Mutations in a minibinder against Clostridium shikimate kinase

The target was shikimate kinase from Clostridium: MKKNIILIGMPGCGKTTLGKSLSKNLNMKFYDLDEYIEKRCNKSIKDIFKDGEEVFRNIESEALREVCKNEGCIIASGGGIIKKQSNIDIMKNSGVVIFIDRPLKNILQDIKIENRPVLNEGKEKLWELYNKRYALYMKSCHYRLENLKDENEALKGLLDIISQHINIFEI

The starting binder was: SNAEKEKELMEMAEEFREVFRQQKEEAEEEGGDEDAMKEIEKDRKEFAEFMMDIAEEDDLDDEVATKLFKIFFN

Structure prediction before any mutation:
Amino acid sequence: MKKNIILIGMPGCGKTTLGKSLSKNLNMKFYDLDEYIEKRCNKSIKDIFKDGEEVFRNIESEALREVCKNEGCIIASGGGIIKKQSNIDIMKNSGVVIFIDRPLKNILQDIKIENRPVLNEGKEKLWELYNKRYALYMKSCHYRLENLKDENEALKGLLDIISQHINIFEI
Amino acid sequence: SNAEKEKELMEMAEEFREVFRQQKEEAEEEGGDEDAMKEIEKDRKEFAEFMMDIAEEDDLDDEVATKLFKIFFN
């Protein structure tokens, strides 16, 4: 049985981009969980959120269960997937969880907000939540990939983790 | 105060909305790569969720969180 590879991490950490690249390199099917949710519901995520965050989180958990029933897939999750312990259990039961660790500083530099006065004044709030989320990601993963540079370096590191620590066919 | 916290978060959300608007404009000028556009939209959704969580940490009402989310998509 072929284990799934589940990618978790902050918004802007590269989960989807790296997941697609990994899919091509390993010839494994790729699921973006947010896209799966939208197709499943025939609604955009923004429209689902109109009924409240709790409604979205329940749908997210059901979608995760459905996708994790597959074998040998790469799954890019949403940033909030780790807010529910039951999601963490689902992911770890179906495969290997890899935390794509891109520091908040780098994420904010990527979207060019560093010199925006309003965001600079509010950055402590961003860092406070980030630090809490970082602890949850670390607690929730089997392996961590530091994503400090470009996509090619990150993909190389991801492939190294998989080759050295994960035997997709041998449990 | 809660009113001051709410105002600060609304202003941050408006700035994030402008960030993602500019990213989409730049991506369109560079050829409108479908994967790049999808990635920008995903980041916008996830940062909107991140801002809602900050409102929760500040003990603000669910109504405030909903308003923050809507700002990202206005």

All structures and outcomes below were predicted by computation, and none was measured in an assay.

1. The K38Y/D43N/I54L/E56M variant was predicted to bind more weakly than the starting design, which remained the reference, or best design so far. All these mutations lay in binder helix 2. Y38 and N43 added hydrogen bonds to target D32 and the G12 backbone, and M56 removed a negative charge near target E53. However, L54 lost the contact that isoleucine had made with target L126, and this loss of packing may have outweighed the polar gains.

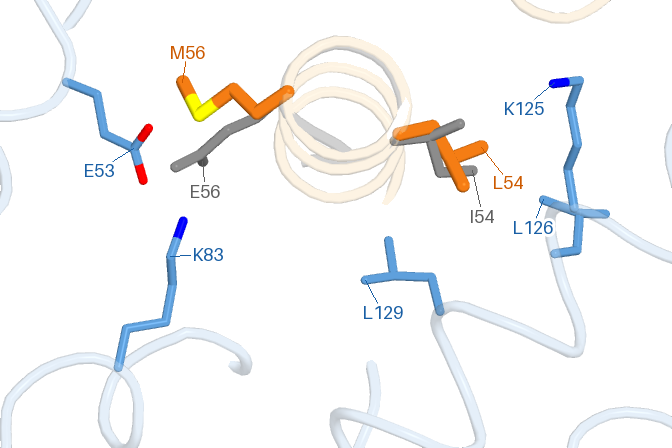
I54L and E56M near target E53, K125, L126 and L129, with old side chains in gray, new ones in orange and target residues in blue. Dashes in these pictures mark polar contacts in a single prediction; only those that persist from model to model count as bonds in the text.

2. E8K/K42N/E46H/E56K was predicted to bind more weakly. In helix 2, N42 traded salt bridges with target D32 and E35 for hydrogen bonds to T16 and D32. H46 hydrogen-bonded to target D34 but gave up the salt bridge to K15 and the hydrogen bond to the G79 backbone. Neutral groups probably suited this charged patch less well.

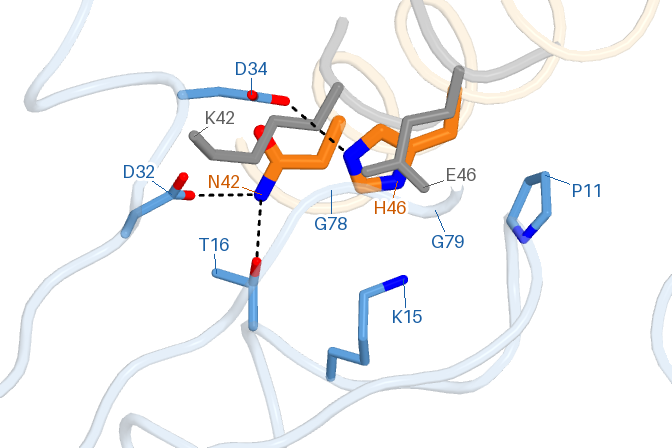
E46H and K42N with target K15, T16, D32, D34 and G79.

3. With E46A/E49D/I54L/D58K, the binder was predicted to bind far more weakly. D49 kept its salt bridge to target R57 but no longer reached F49, and K58 switched partners from target K125 to E128. A46 retained only target P11, and L54 only K125, suggesting that too much contact had been lost along helix 2.

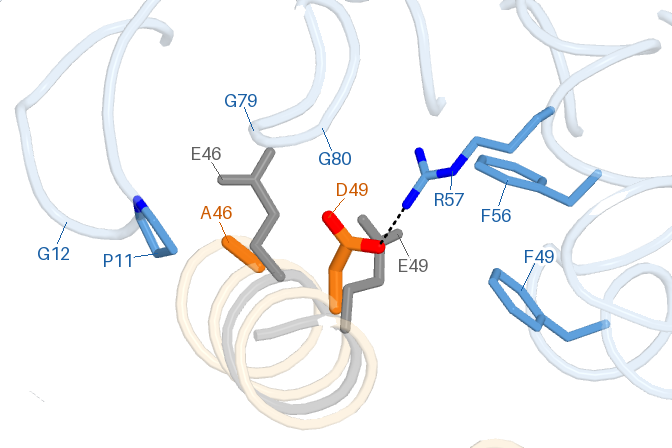
E46A and E49D with target P11, F49, R57 and G79.

4. E49M/F50L/M51F/M52A left predicted binding about unchanged and was not retained. M49 exchanged the salt bridge to target R57 for nonpolar contact with I45, F49 and F56. L50 lost target L126 and Y130 while gaining P11 and R133, A52 lost target E53, and F51 made no lasting contact. Gains and losses may have cancelled.

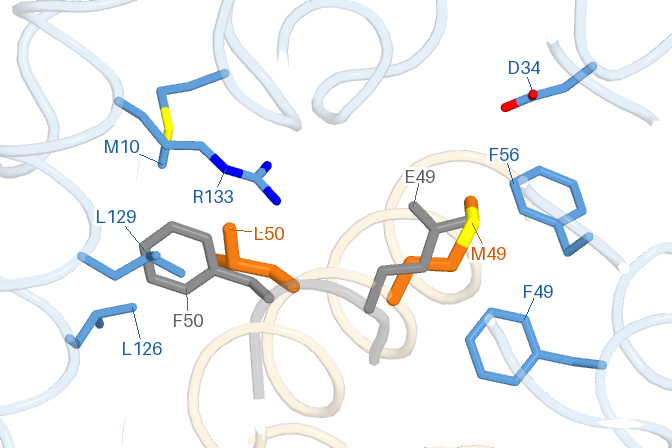
F50L and E49M with target M10, F49, F56, L126 and L129.

5. F16Y/E46H/F50E/M52Q was predicted to bind far more weakly. The complex could not be modelled reliably, so the new contacts were unknown. In the reference, F50 lay among target M10, L126, L129 and Y130, where burying a glutamate would probably be costly, although any of the mutations could have contributed.

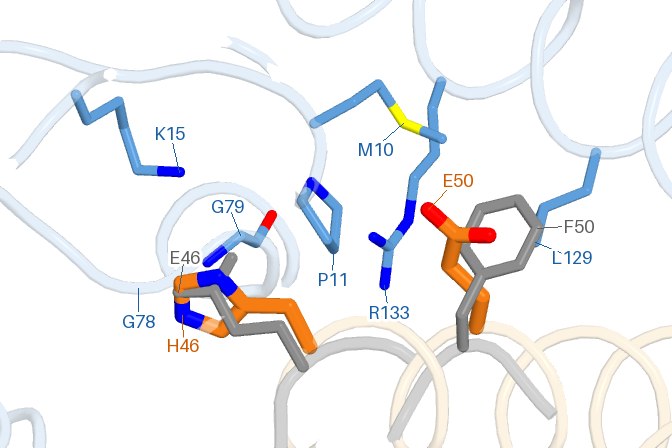
E46H and F50E with target M10, P11, K15 and L129.

6. The helix 1 pair F16S/E18Q was also predicted to bind far more weakly, again without a reliable placement. E18 had only grazed target R116, whereas F16 had rested against target I111, L119 and L126. Replacing that ring with a small polar group was the likelier cause.

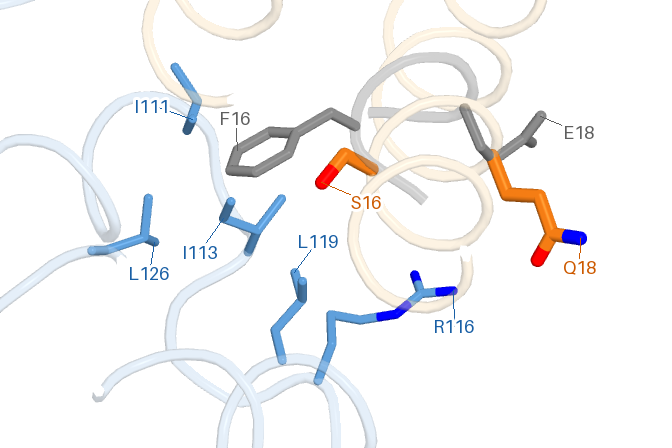
F16S and E18Q with target I111, R116, L119 and L126.

7. E46V/F69V was predicted to bind more weakly. V46 could not make the polar bonds to target K15 and G79, and lay against P11, G12 and I111 instead. In helix 3, V69 lost target F49. The binder shifted, and its M12 left target L119 and L126, suggesting that the replaced residues had helped to hold it in position.

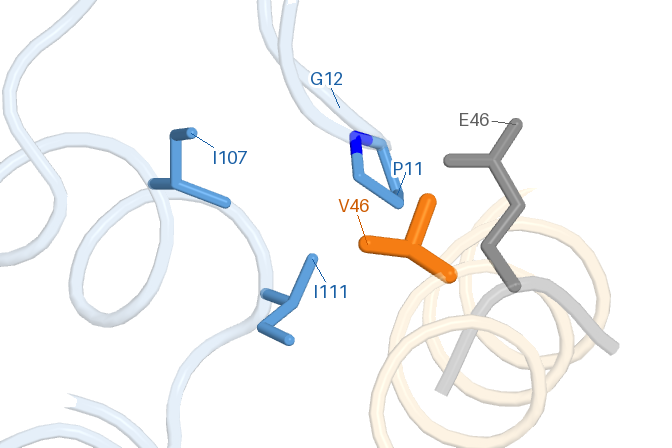
E46V with target P11, G12, I107 and I111, the old binder laid onto the new pose.

8. The binder carrying Q23E/F50L/M52Y/E57D was predicted to bind far more weakly. E23 and D57 preserved contacts with target I111 and K132, respectively, and Y52 kept target F49 but not E53. L50 again lost target L126 and Y130, while binder F47 and I54 lost target I107 and L126. Poorer nonpolar packing was plausible, but step 4 showed that F50L could be tolerated in another combination.

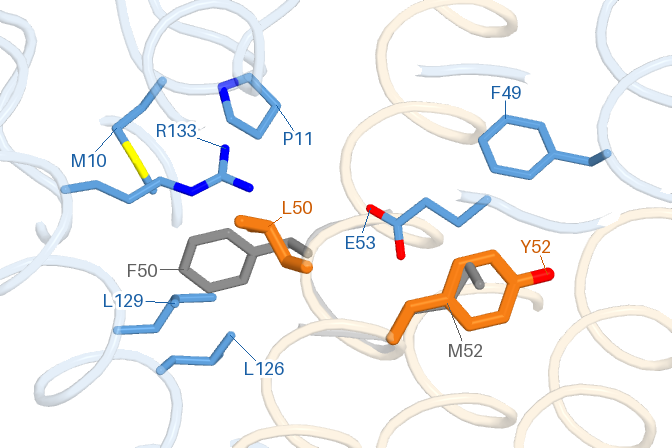
F50L and M52Y with target M10, F49, E53, L126 and L129.

9. Q23V/I54W/D58W/F73E was predicted to bind far more weakly. V23 lost target I111, W58 gave up the salt bridge to target K125, and E73 in helix 3 only brushed target K46 and K50. W54 retained isoleucine's partners, but binder M12 lost target L126, possibly because the added bulk disturbed the fit.

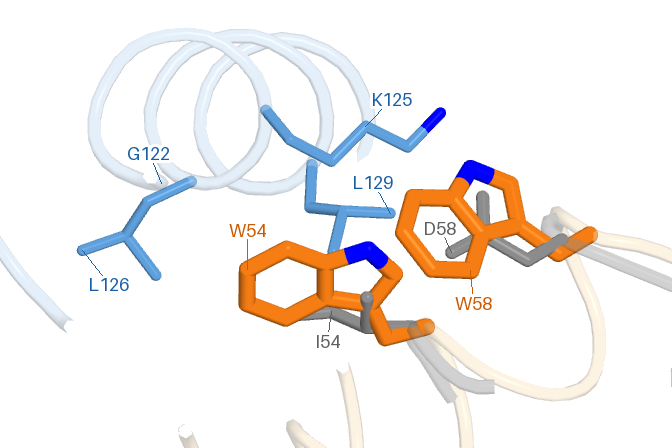
I54W and D58W with target G122, K125, L126 and L129.

10. After E15K/E46M, the binder was predicted to bind far more weakly. K15 in binder helix 1 reversed the charge that had paired with target R116. M46 lacked glutamate's polar bonds and lay against target P11, I107 and I111. As in step 7, the binder shifted and M12 left target L119 and L126, consistent with an anchoring role for E46.

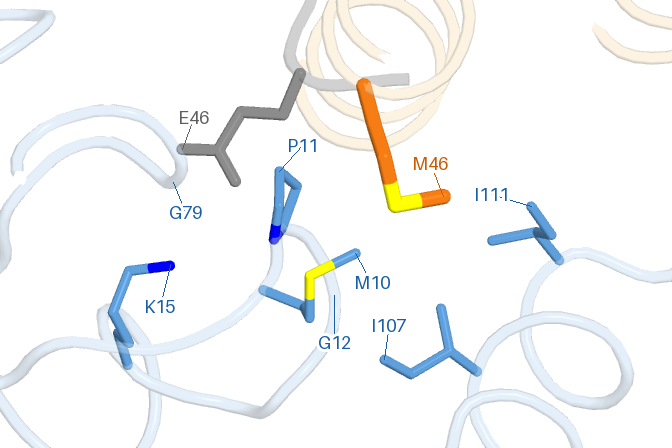
E46M with target P11, K15, G79, I107 and I111.

11. E8R/M12R/E46D/M52R was predicted to bind far more weakly. R8 and R52 formed salt bridges with target E121 and E53, but R52 also lay near the like charge of target R57, and R12 lost target L126. D46 stayed close to acidic target D34 without bonding to K15 or G79, suggesting that length mattered here as well as charge.

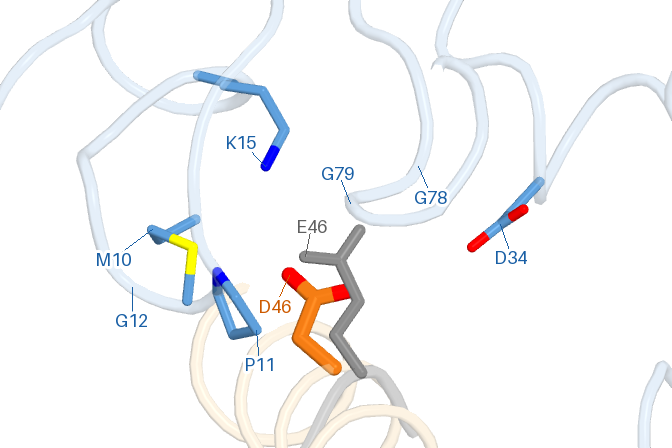
E46D with target P11, K15, D34 and G79.

12. The helix 2 variant E39D/K45L/F47L/I54M was predicted to bind far more weakly. D39 kept the hydrogen bond to target T17, and L45 traded a salt bridge with target E38 for contact with I45. L47 lost target I107 and I111 and scarcely reached P11, while M54 lost target L126. These gaps in nonpolar packing were the likely cost.

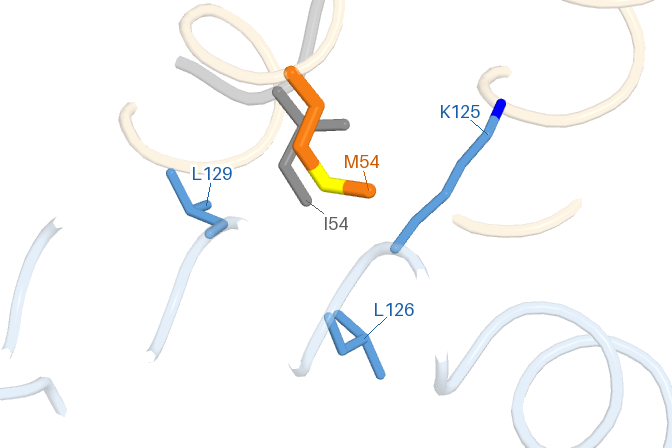
I54M with target K125, L126 and L129.

13. E8N/K45F/M52Y/E56K was predicted to bind more tightly and became the reference. F45 gave up the salt bridge to target E38 and set its ring against I45, K46, F49 and F56, a largely nonpolar patch suited to an aromatic group. Y52 kept methionine's partners, target F49 and E53. N8 and K56 made no persistent contact, although E56K removed a like charge near target E53. K45F was the most plausible contributor but was not tested alone.

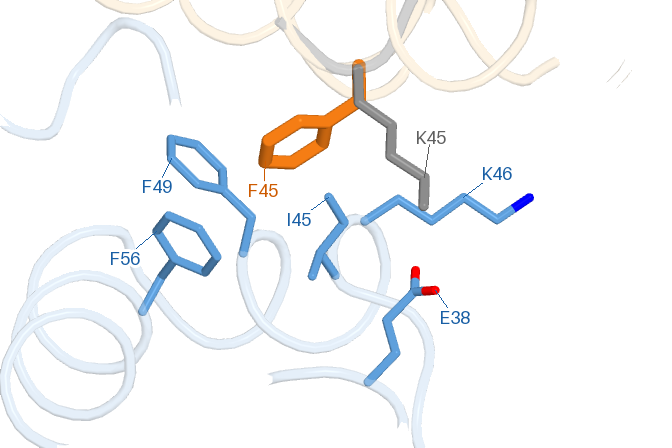
K45F with target E38, I45, K46, F49 and F56.

14. E39R/D58F was predicted to bind about as tightly as the new reference and was not kept. Position 39 remained marginal, near target T17. F58 lost the salt bridge to target K125 but lay against K125 and E128, so packing may have compensated for the lost charge pair.

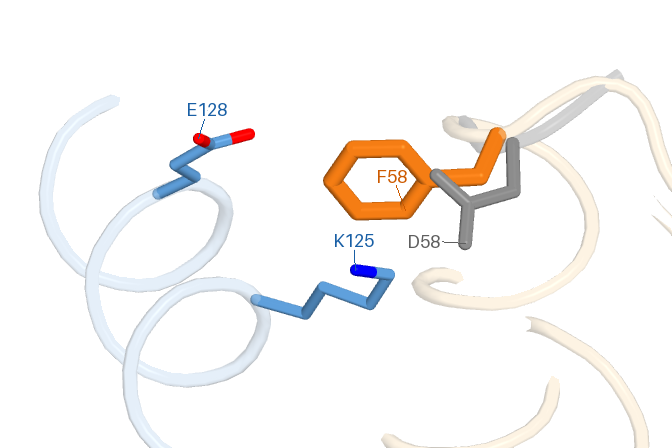
D58F with target K125 and E128.

15. E39D/F47D/F50L/K70V was predicted to bind far more weakly. Contacts at positions 39 and 70 changed little. D47 put a charge where a ring had covered target P11, I107 and I111, and L50 kept only target L129. Losing both aromatic side chains probably undermined the nonpolar core of the interface.

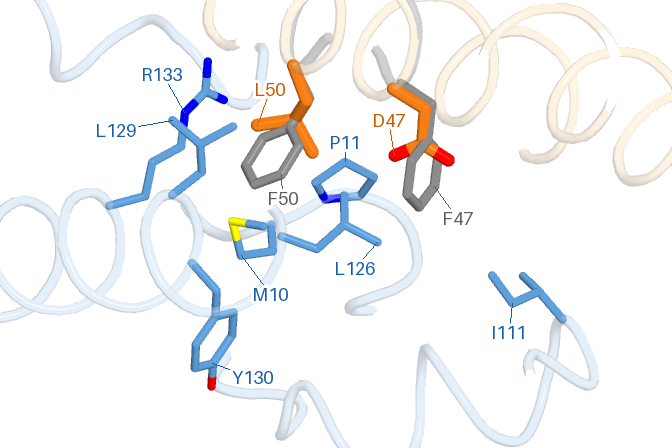
F50L and F47D with target M10, P11, I111, L126, L129 and Y130.

16. With E11D/E15I/E39L/E46I, the binder was predicted to bind far more weakly, and no dependable complex emerged. E11 and E39 had been peripheral, whereas E15 and E46 had formed salt bridges with target R116 and K15, respectively. Removing those charges was the likelier explanation.

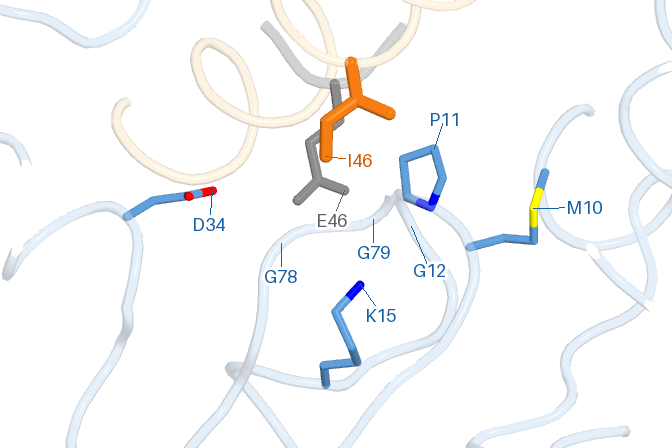
E46I with target P11, K15, D34 and G79.

17. Q22D/F47W was predicted to bind more tightly and became the reference. In helix 1, D22 replaced a hydrogen bond to target R116 with a salt bridge. Binder E15 gave up its own bridge to R116 and hydrogen-bonded to the backbone of target V118 and L119. W47 kept target P11 and I107 but lost I111, so its contacts showed no clear advantage. The polar rearrangement may have supplied the gain, but neither mutation was isolated.

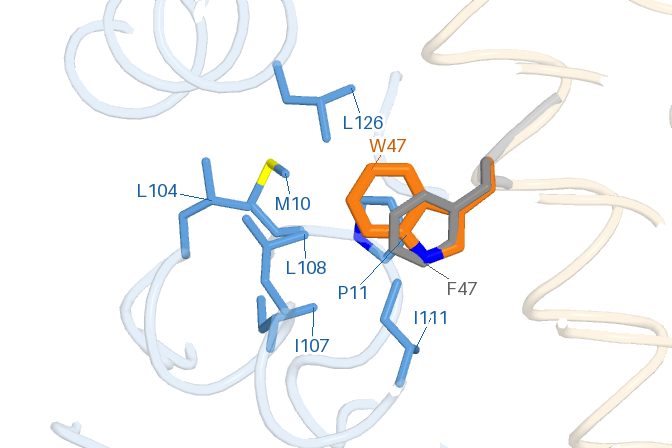
F47W with target P11, L104, I107, L108 and I111.

The best design combined steps 13 and 17, carrying E8N/Q22D/K45F/F47W/M52Y/E56K, and was predicted to bind far more tightly than the start: SNAEKEKNLMEMAEEFREVFRDQKEEAEEEGGDEDAMKEIEKDRFEWAEFMYDIAKEDDLDDEVATKLFKIFFN

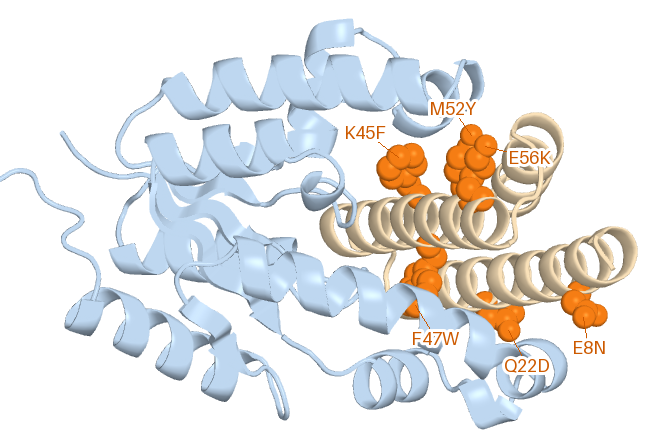
The final complex, with the target in pale blue, the binder in pale orange and side chains that differ from the start as orange spheres.

Because mutations always came in groups, preferences at single positions remained inferences. The predictions favored a nonpolar core, with binder M12 and F16 against target L119 and L126, a large aromatic at 47 against target P11 and I107, F50 against target M10, L126, L129 and Y130, and isoleucine at 54 beside target L126 and L129. They also favored phenylalanine at 45 on the patch formed by target I45, F49 and F56.

Around this core, the predictions favored glutamate at 46 for target K15 and the G79 backbone, and acidic residues at 15 and 22 near target R116. The final model also paired binder K42 with target D32, and binder E49, D53 and E57 with target R57, K83, R133 and K132. Positions 39 and 58 tolerated change in one combination. The predictions argued against replacing E46 or I54, shrinking the aromatic at 47, or placing small polar or charged side chains at 12, 16, 47 or 50.